# Side-chain changes in a minibinder against a Desulfovibrio phage tail protein

## Sequences and site

The target is a Desulfovibrio phage tail protein, or possibly one domain of it: MPQIAYCTDEKGYYTHSEYCTTDPLESARQGHDVYVLPANGYIDAPSIADGCVAKRVNGAWVNVENHIGEKGYINGVPTEIKEYGPLPDGWRVIPPEPTLLDVQTAKRREINAGFDAALTASLTMPSRDTPPSVVELAIAIADFKADDPAGLTDLQSIHEARRASLLAAVDAATTIAEVQAISVTYAV

The starting design is a 65-residue minibinder: SPKTRAEIRRSREILDEHYRETRAHAVAIARARGRSEEEIARRLAIIKRRHQPYYEELEREWAAA

Modelled complex:
């Protein structure tokens, strides 16, 4: 009967089984097949549990958890499991909650975009098929300034003061809920 | 292809709304800044002058439709 060897990698983890080769000199001497184990081969089969890999430790097979390829987070950092063994301490499958800084950054972006939109709406004509380009907006500002410099200054001052007030509220906030409660409006 | 009268009427409605909103906004801003009624009237005259070429173009298109 052919002999089977249960083989490992260089770290002792089970990889495959193979048929043993014979020893030609010893087989000839004994008059029957004499099998040779490879250096990483064992004659006893591993008993592998679900979700595990077998490792050869001190002359025996032990089961080690196999999470290789699983994706999650450690300390908020996206991480993929590359090693056998139990999941690391602090392993989480869901992304971390946004920080106060994350929510503040998003709110500041909203405040600045609203400012730009309020100025654009006041300075451009509506009969266009496309939004004004950066060049067209610059020309509209220059034309407005030439015709009504005091009106342009008043328009800018009102929206600049509102933006500054909203940004100050973001800076003063100490909780995510306080930031989320800031209503971004540029109505006069 | 030249605009239909229905398309021109739609464009006029859009322009009328913009003109009304621009004037109302200008009045609100001037009053928030404490500007005189004389200054408000001057700004409204500028707004009228800035819209007038667009109204004139719609009239030309209507006559040609």
């Amino acid at each position: 009967m052919p002999q089977i060897a249960y083989c490992t990698d260089e770290k002792g983890y089970y990889t495959h089984s193979e048929y043993c080769t014979t020893d030609p000199l010893e087989s000839a001497r004994q008059g029957h097949d004499v099998y040779v184990l490879p250096a990483n081969g064992y004659i006893d089969a591993p008993s592998i549990a679900d979700g595990c890999v077998a490792k050869r430790v001190n002359g025996a097979w032990v089961n080690v958890e196999n999470h290789i390829g699983e994706k999650g987070y450690i300390n908020g950092v996206p991480t993929e499991i590359k090693e056998y063994g139990p999941l690391p301490d602090g392993w989480r499958v869901i992304p971390p909650e946004p920080t106060l800084l994350d929510v503040q950054t998003a709110k500041r972006r909203e405040i600045n975009a609203g400012f730009d939109a309020a100025l654009t709406a006041s300075l451009t004509m509506p009969s266009r098929d496309t939004p004004p380009s950066v060049v067209e907006l610059a020309i509209a500002i220059a034309d407005f300034k030439a015709d009504d410099p005091a009106g342009l200054t008043d328009l800018q001052s009102i929206h600049e003061a509102r933006r500054a007030s909203l940004l100050a509220a973001v800076d003063a906030a100490t909780t995510i809920a306080e930031v989320q409660a800031i209503s971004v409006t540029y109505a006069v | 292809s030249p605009k239909t009268r229905a398309e021109i009427r739609r464009s006029r409605e859009i322009l009328d709304e913009h003109y009304r909103e621009t004037r109302a906004h200008a009045v609100a801003i001037a009053r928030a800044r404490g500007r005189s009624e004389e200054e408000i009237a001057r700004r409204l005259a500028i707004i009228k002058r800035r819209h007038q070429p667009y109204y004139e173009e719609l009239e030309r298109e209507w006559a040609a439709a």

Two binder helices meet a site built from the target's helices and loops. One end offers Ser122 and the nonpolar Met125 and Pro126. Elsewhere, the acidic Asp147, Asp148 and Asp154 lie among the hydrophobic Phe144, Leu155, Ile158 and Val188.

All structures and binding changes here come from a model's assessment of each variant's interface, not from measurement. Each round makes one change to the reference, the best design so far, and is compared with it.

## Round 1: Ile29 to Phe

Changing Ile29 to Phe is predicted to be strongly deleterious. In the reference, this isoleucine on the binder's first helix rests against the target's Asp154, Leu155 and Val188. With phenylalanine, the model cannot place the binder reliably. The ring is hydrophobic too, but may be too large for the space.

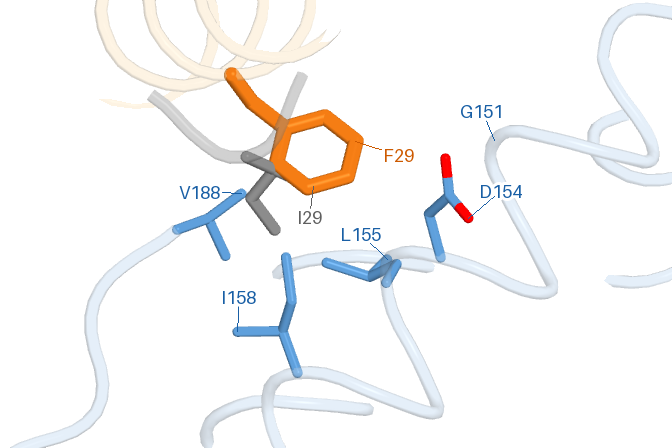
Ile29 to Phe near the target's Asp154, Leu155, Ile158 and Val188, with the old side chain gray, the new one orange and target residues blue. The close-ups each come from a single predicted structure, whose polar contacts are dashed; only those that persist from model to model count as bonds in the text.

## Round 2: Ala32 to Arg

With Ala32 changed to Arg, the design is far less likely to bind, by the model. The alanine, on the first helix, only grazes the target's Ile158, and the variant has no dependable bound arrangement. A long, charged side chain is plausibly hard to accommodate beside this nonpolar residue.

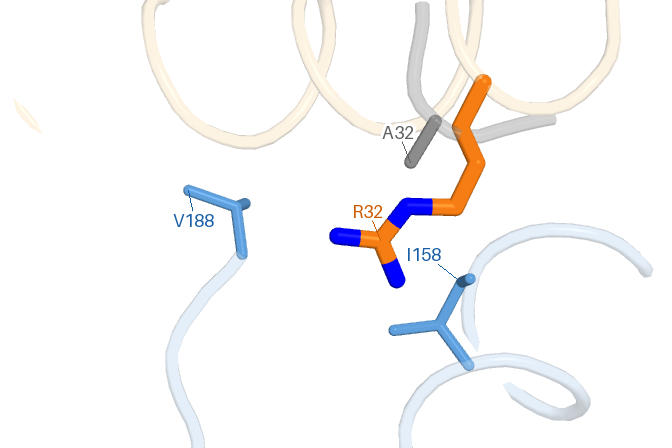
Ala32 to Arg beside the target's Ile158 and Val188.

## Round 3: Ala32 to Gly

Ala32 to Gly is predicted to be deleterious. The light contact with the target's Ile158 disappears. The binder's Arg33 also loses Ile158, its His25 loses a hydrogen bond to Ser122, and its Arg50 trades a salt bridge with Asp147 for a hydrogen bond to the Leu123 backbone. Glycine may loosen the helix, whereas alanine supports it while taking little room.

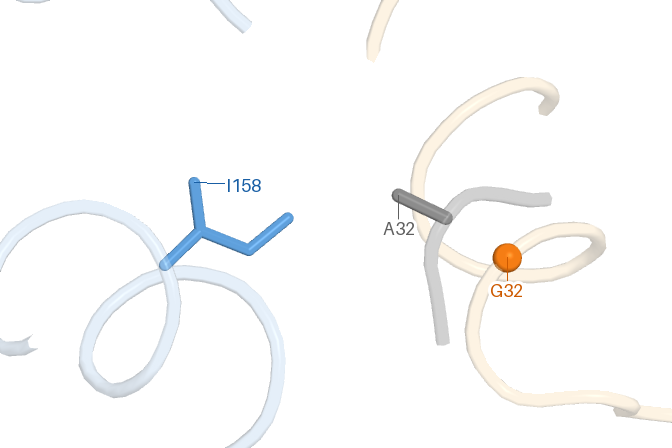
Ala32 to Gly next to the target's Ile158.

## Round 4: Arg33 to Glu

The model makes binding much less likely when Arg33 becomes Glu. Late in the first helix, the arginine lies against the target's Asp154 and Ile158 and forms a salt bridge with the former. No trustworthy complex emerges for glutamate, whose negative charge would presumably repel the aspartate.

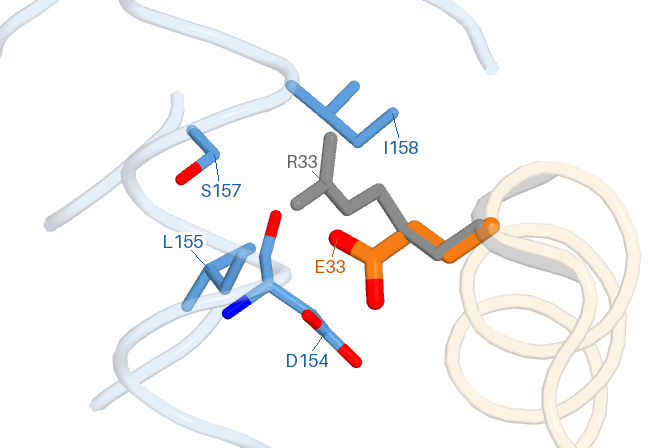
Arg33 to Glu, overlaid on the earlier design's pose, with the target's Asp154, Leu155, Ser157 and Ile158.

## Round 5: Arg50 to Ala

For Arg50 to Ala, the predicted effect is strongly deleterious. This arginine on the binder's second helix leans on the target's Phe144 and pairs with Asp147. Alanine has neither the reach nor the charge for those roles, which may be why the binder's placement becomes uncertain.

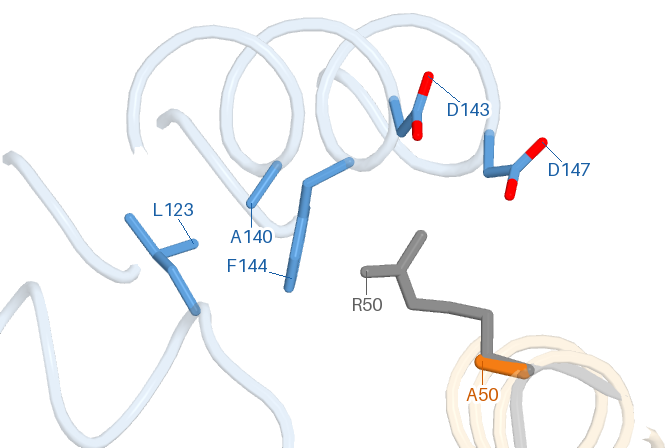
Arg50 to Ala, superimposed on the earlier design's pose, with the target's Leu123, Phe144 and Asp147.

## Round 6: Arg33 to Gln

Arg33 to Gln leaves the design less likely to bind, by the model. Glutamine still touches the target's Asp154 and Ile158, and the binder's Leu15 gains contact with Pro126, but the salt bridge from position 33 is gone. A neutral amide avoids glutamate's repulsion, yet seems to offer little in place of what arginine supplies.

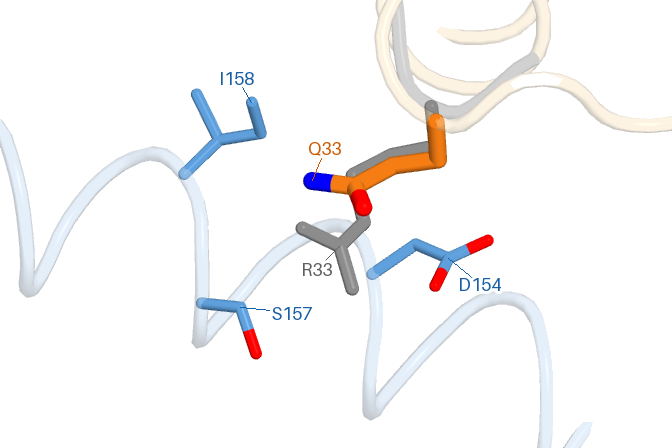
Arg33 to Gln near the target's Asp154, Ser157 and Ile158.

## Round 7: Ile29 to Met

Changing Ile29 to Met is expected to be highly deleterious. The isoleucine's contacts with the target's Asp154, Leu155 and Val188 give way to an unreliable arrangement. Methionine is nonpolar and slimmer than phenylalanine, so ring bulk cannot be the whole explanation at this position.

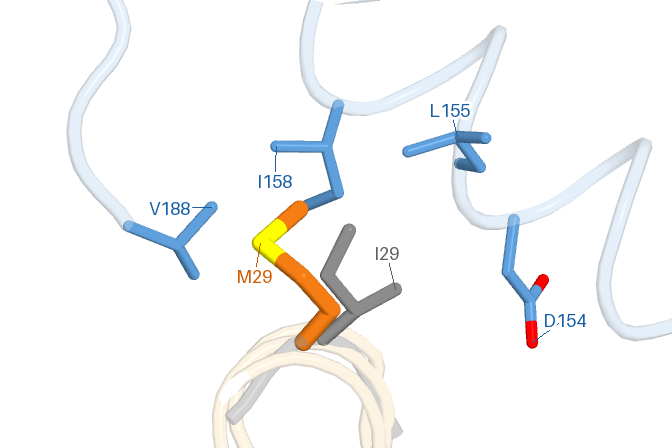
Ile29 to Met, laid over the earlier design's pose, with the target's Asp154, Leu155, Ile158 and Val188.

## Round 8: Arg33 to His

Arg33 to His is predicted to be neutral. Like glutamine, histidine keeps contact with the target's Asp154 and Ile158 without a salt bridge. The charge pair is therefore dispensable in the model, perhaps because a flat ring covers this surface well enough to compensate. The reference retains arginine.

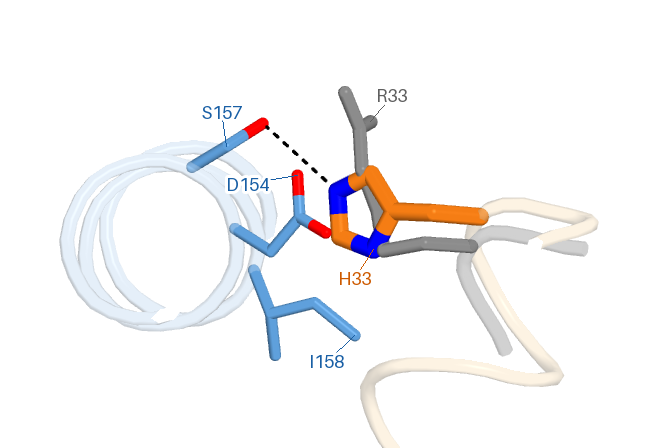
Arg33 to His near the target's Asp154, Ser157 and Ile158.

## Round 9: Ile29 to Leu

By the model, changing Ile29 to Leu makes binding far less likely. Although leucine is an isomer of isoleucine, the variant finds no convincing position on the target. All three replacements lack isoleucine's branch at the beta carbon, suggesting that the surface formed by the target's Asp154, Leu155 and Val188 selects for shape.

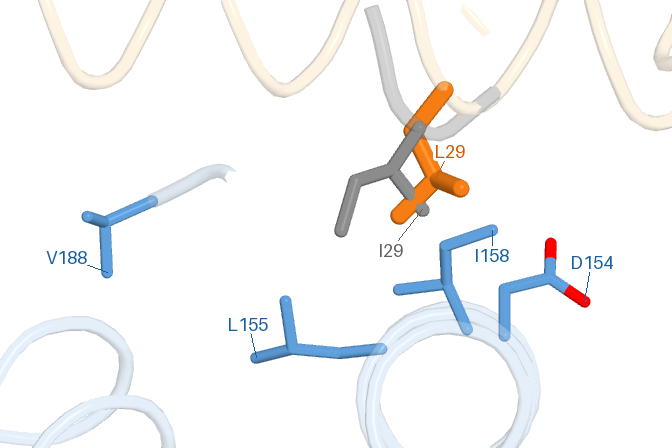
Ile29 to Leu among the target's Asp154, Leu155, Ile158 and Val188.

## Round 10: His25 to Gln

His25 to Gln is predicted to be beneficial, and the variant becomes the reference. On the first helix, histidine hydrogen-bonds to the target's Ser122 and touches Val188. Glutamine keeps the bond but not the Val188 contact in this structure. Its flexible amide may meet the serine more comfortably, though the contacts alone do not explain the gain.

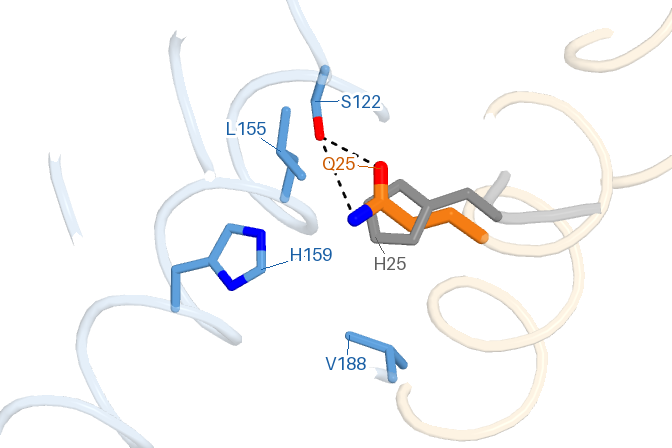
His25 to Gln with the target's Ser122, Leu155, His159 and Val188.

## Round 11: Glu7 to Val

In the new reference, Glu7 to Val has a neutral predicted effect. Neither side chain holds a steady contact with the target from this position early in the first helix. A salt bridge appears between the binder's Glu61 and the target's Arg128 without evident advantage, and the change is not kept.

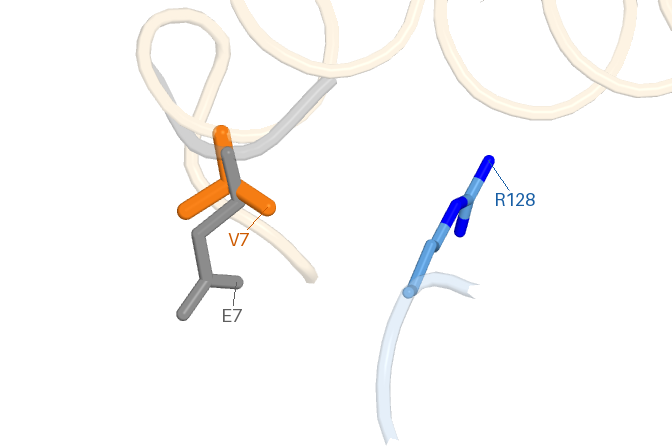
Glu7 to Val, shown with the target's Arg128.

## Round 12: His18 to Ala

The design is less likely to bind, by the model, after His18 changes to Ala. In the reference, this first-helix histidine hydrogen-bonds to the backbone of the target's Ala121 and Thr124 and lies against Met125 and Pro126. Alanine retains only the proline contact, so the cost probably reflects lost hydrogen bonding, lost surface coverage, or both.

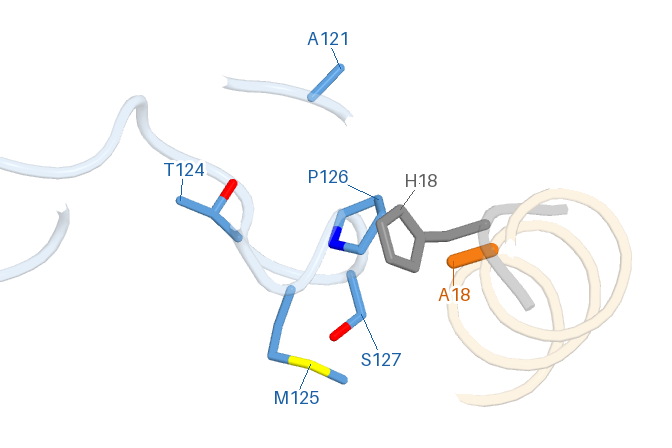
His18 to Ala beside the target's Ala121, Thr124, Met125 and Pro126.

## Round 13: Arg43 to Thr

A strongly deleterious effect is predicted for Arg43 to Thr. From the second helix, arginine lies over the target's Gly151 and forms a salt bridge with Asp154. Short, uncharged threonine is unlikely to do either, and the model no longer settles on a bound position.

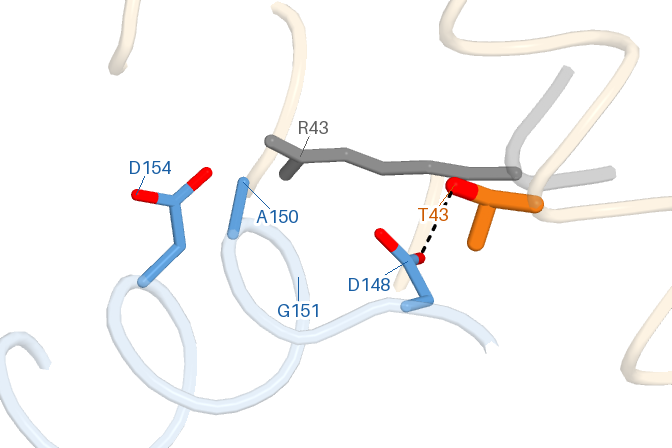
Arg43 to Thr near the target's Asp148, Gly151 and Asp154.

## Round 14: Arg43 to Gln

Arg43 to Gln also makes binding much less likely in the model, again with no reliable complex. Glutamine is longer than threonine and better suited to a helix, but cannot reproduce the charge pair with the target's Asp154. Together, the two variants suggest a need for arginine's charge, its full reach across Gly151, or both.

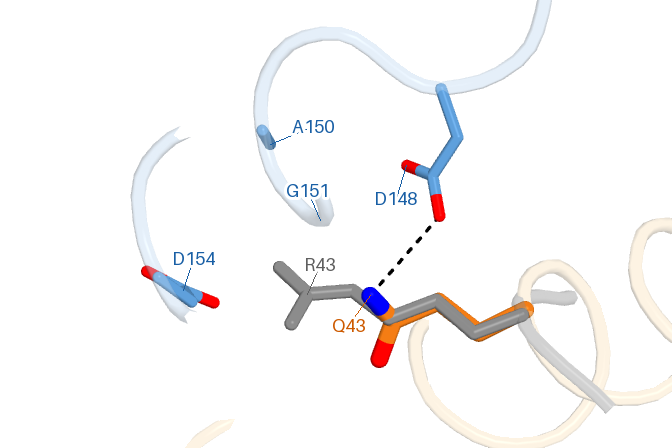
Arg43 to Gln near the target's Asp148, Gly151 and Asp154.

## Round 15: His51 to Leu

Changing His51 to Leu is predicted to be deleterious. Both residues touch the target's Met125 from the second helix, but in the variant the binder's His18 loses its hydrogen bonds to the backbone of Ala121 and Thr124. His51 may therefore help position His18, a role that a more hydrophobic side chain does not fill.

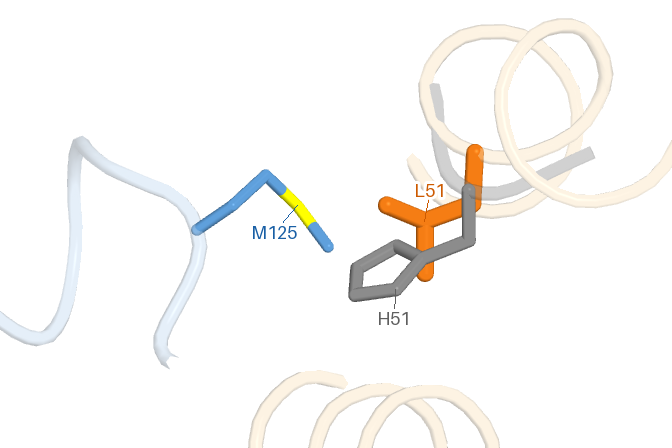
His51 to Leu against the target's Met125.

## Round 16: Ala28 to Val

Ala28 to Val leaves the predicted likelihood of binding essentially unchanged. Either residue contacts the target's Val188 from the first helix. There seems to be room for the extra methyl groups, but they reach no new partner, and alanine stays in the reference.

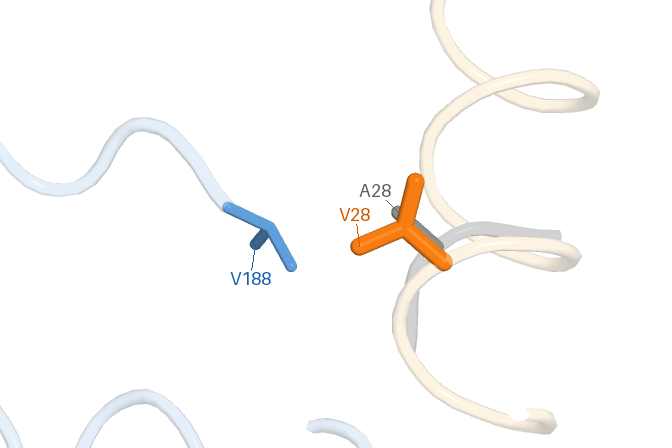
Ala28 to Val against the target's Val188.

## Round 17: Arg33 to Phe

With Arg33 changed to Phe, the design is more likely to bind, by the model, and the change is kept. Phenylalanine gives up the salt bridge, maintains contact with the target's Asp154 and Ile158, and adds Ser157. A broad nonpolar ring plausibly covers this stretch of helix best, consistent with histidine faring better than glutamine. The binder's Arg35 and Arg43 still pair with Asp154.

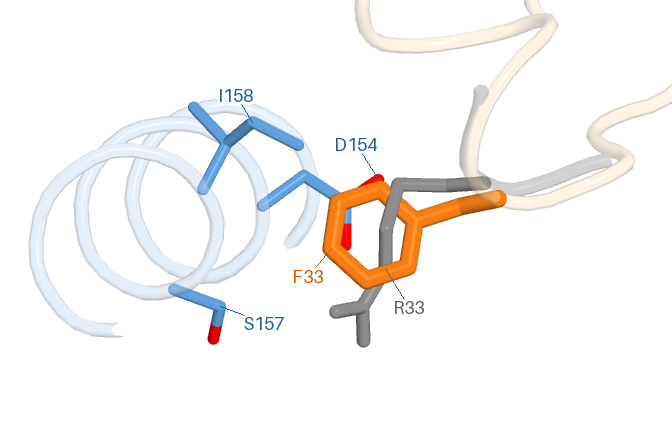
Arg33 to Phe with the target's Asp154, Ser157 and Ile158.

## The resulting design

The best design overall carries His25 to Gln and Arg33 to Phe: SPKTRAEIRRSREILDEHYRETRAQAVAIARAFGRSEEEIARRLAIIKRRHQPYYEELEREWAAA

It is predicted to be far more likely to bind than the starting design, and its interface is modelled with confidence. Some contacts vary between structures. Here the binder's Gln25 does touch Val188, His18 lacks its backbone hydrogen bonds, and Arg50 bonds to the Leu123 backbone instead of pairing with Asp147.

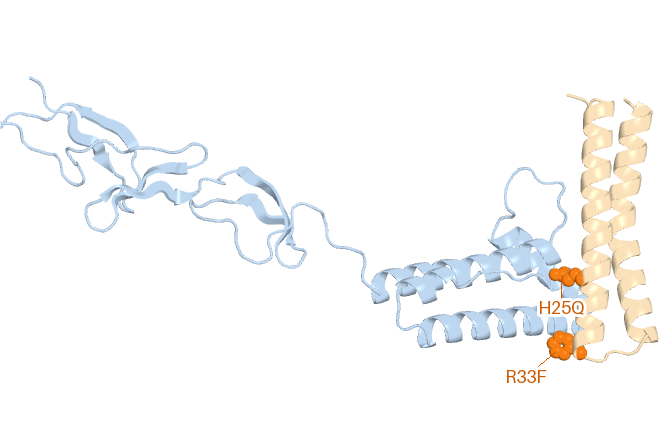
The whole final complex, with the target pale blue, the binder pale orange and side chains that differ from the start as orange spheres.

## What the target wants from a binder

On the binder's first helix, the predictions favor isoleucine at position 29, against the target's Leu155 and Val188, and an aromatic ring at 33, best phenylalanine, over Ser157 and Ile158. They prefer glutamine to histidine at 25, facing Ser122, and small, helix-forming alanine at 32. Position 28 accepts alanine or valine, and position 7 appears to matter little.

On the second helix, they favor arginine at 43, reaching the target's Asp154, and at 50, beside Phe144. Around the target's Met125, histidines at binder positions 18 and 51 are preferred to the nonpolar replacements tried.

The predictions argue most strongly against replacing Ile29, even with leucine, placing arginine at 32 or a negative charge at 33, and substituting shorter, neutral residues for Arg43 or Arg50. Glycine at 32 and glutamine at 33 carry smaller but clear predicted costs.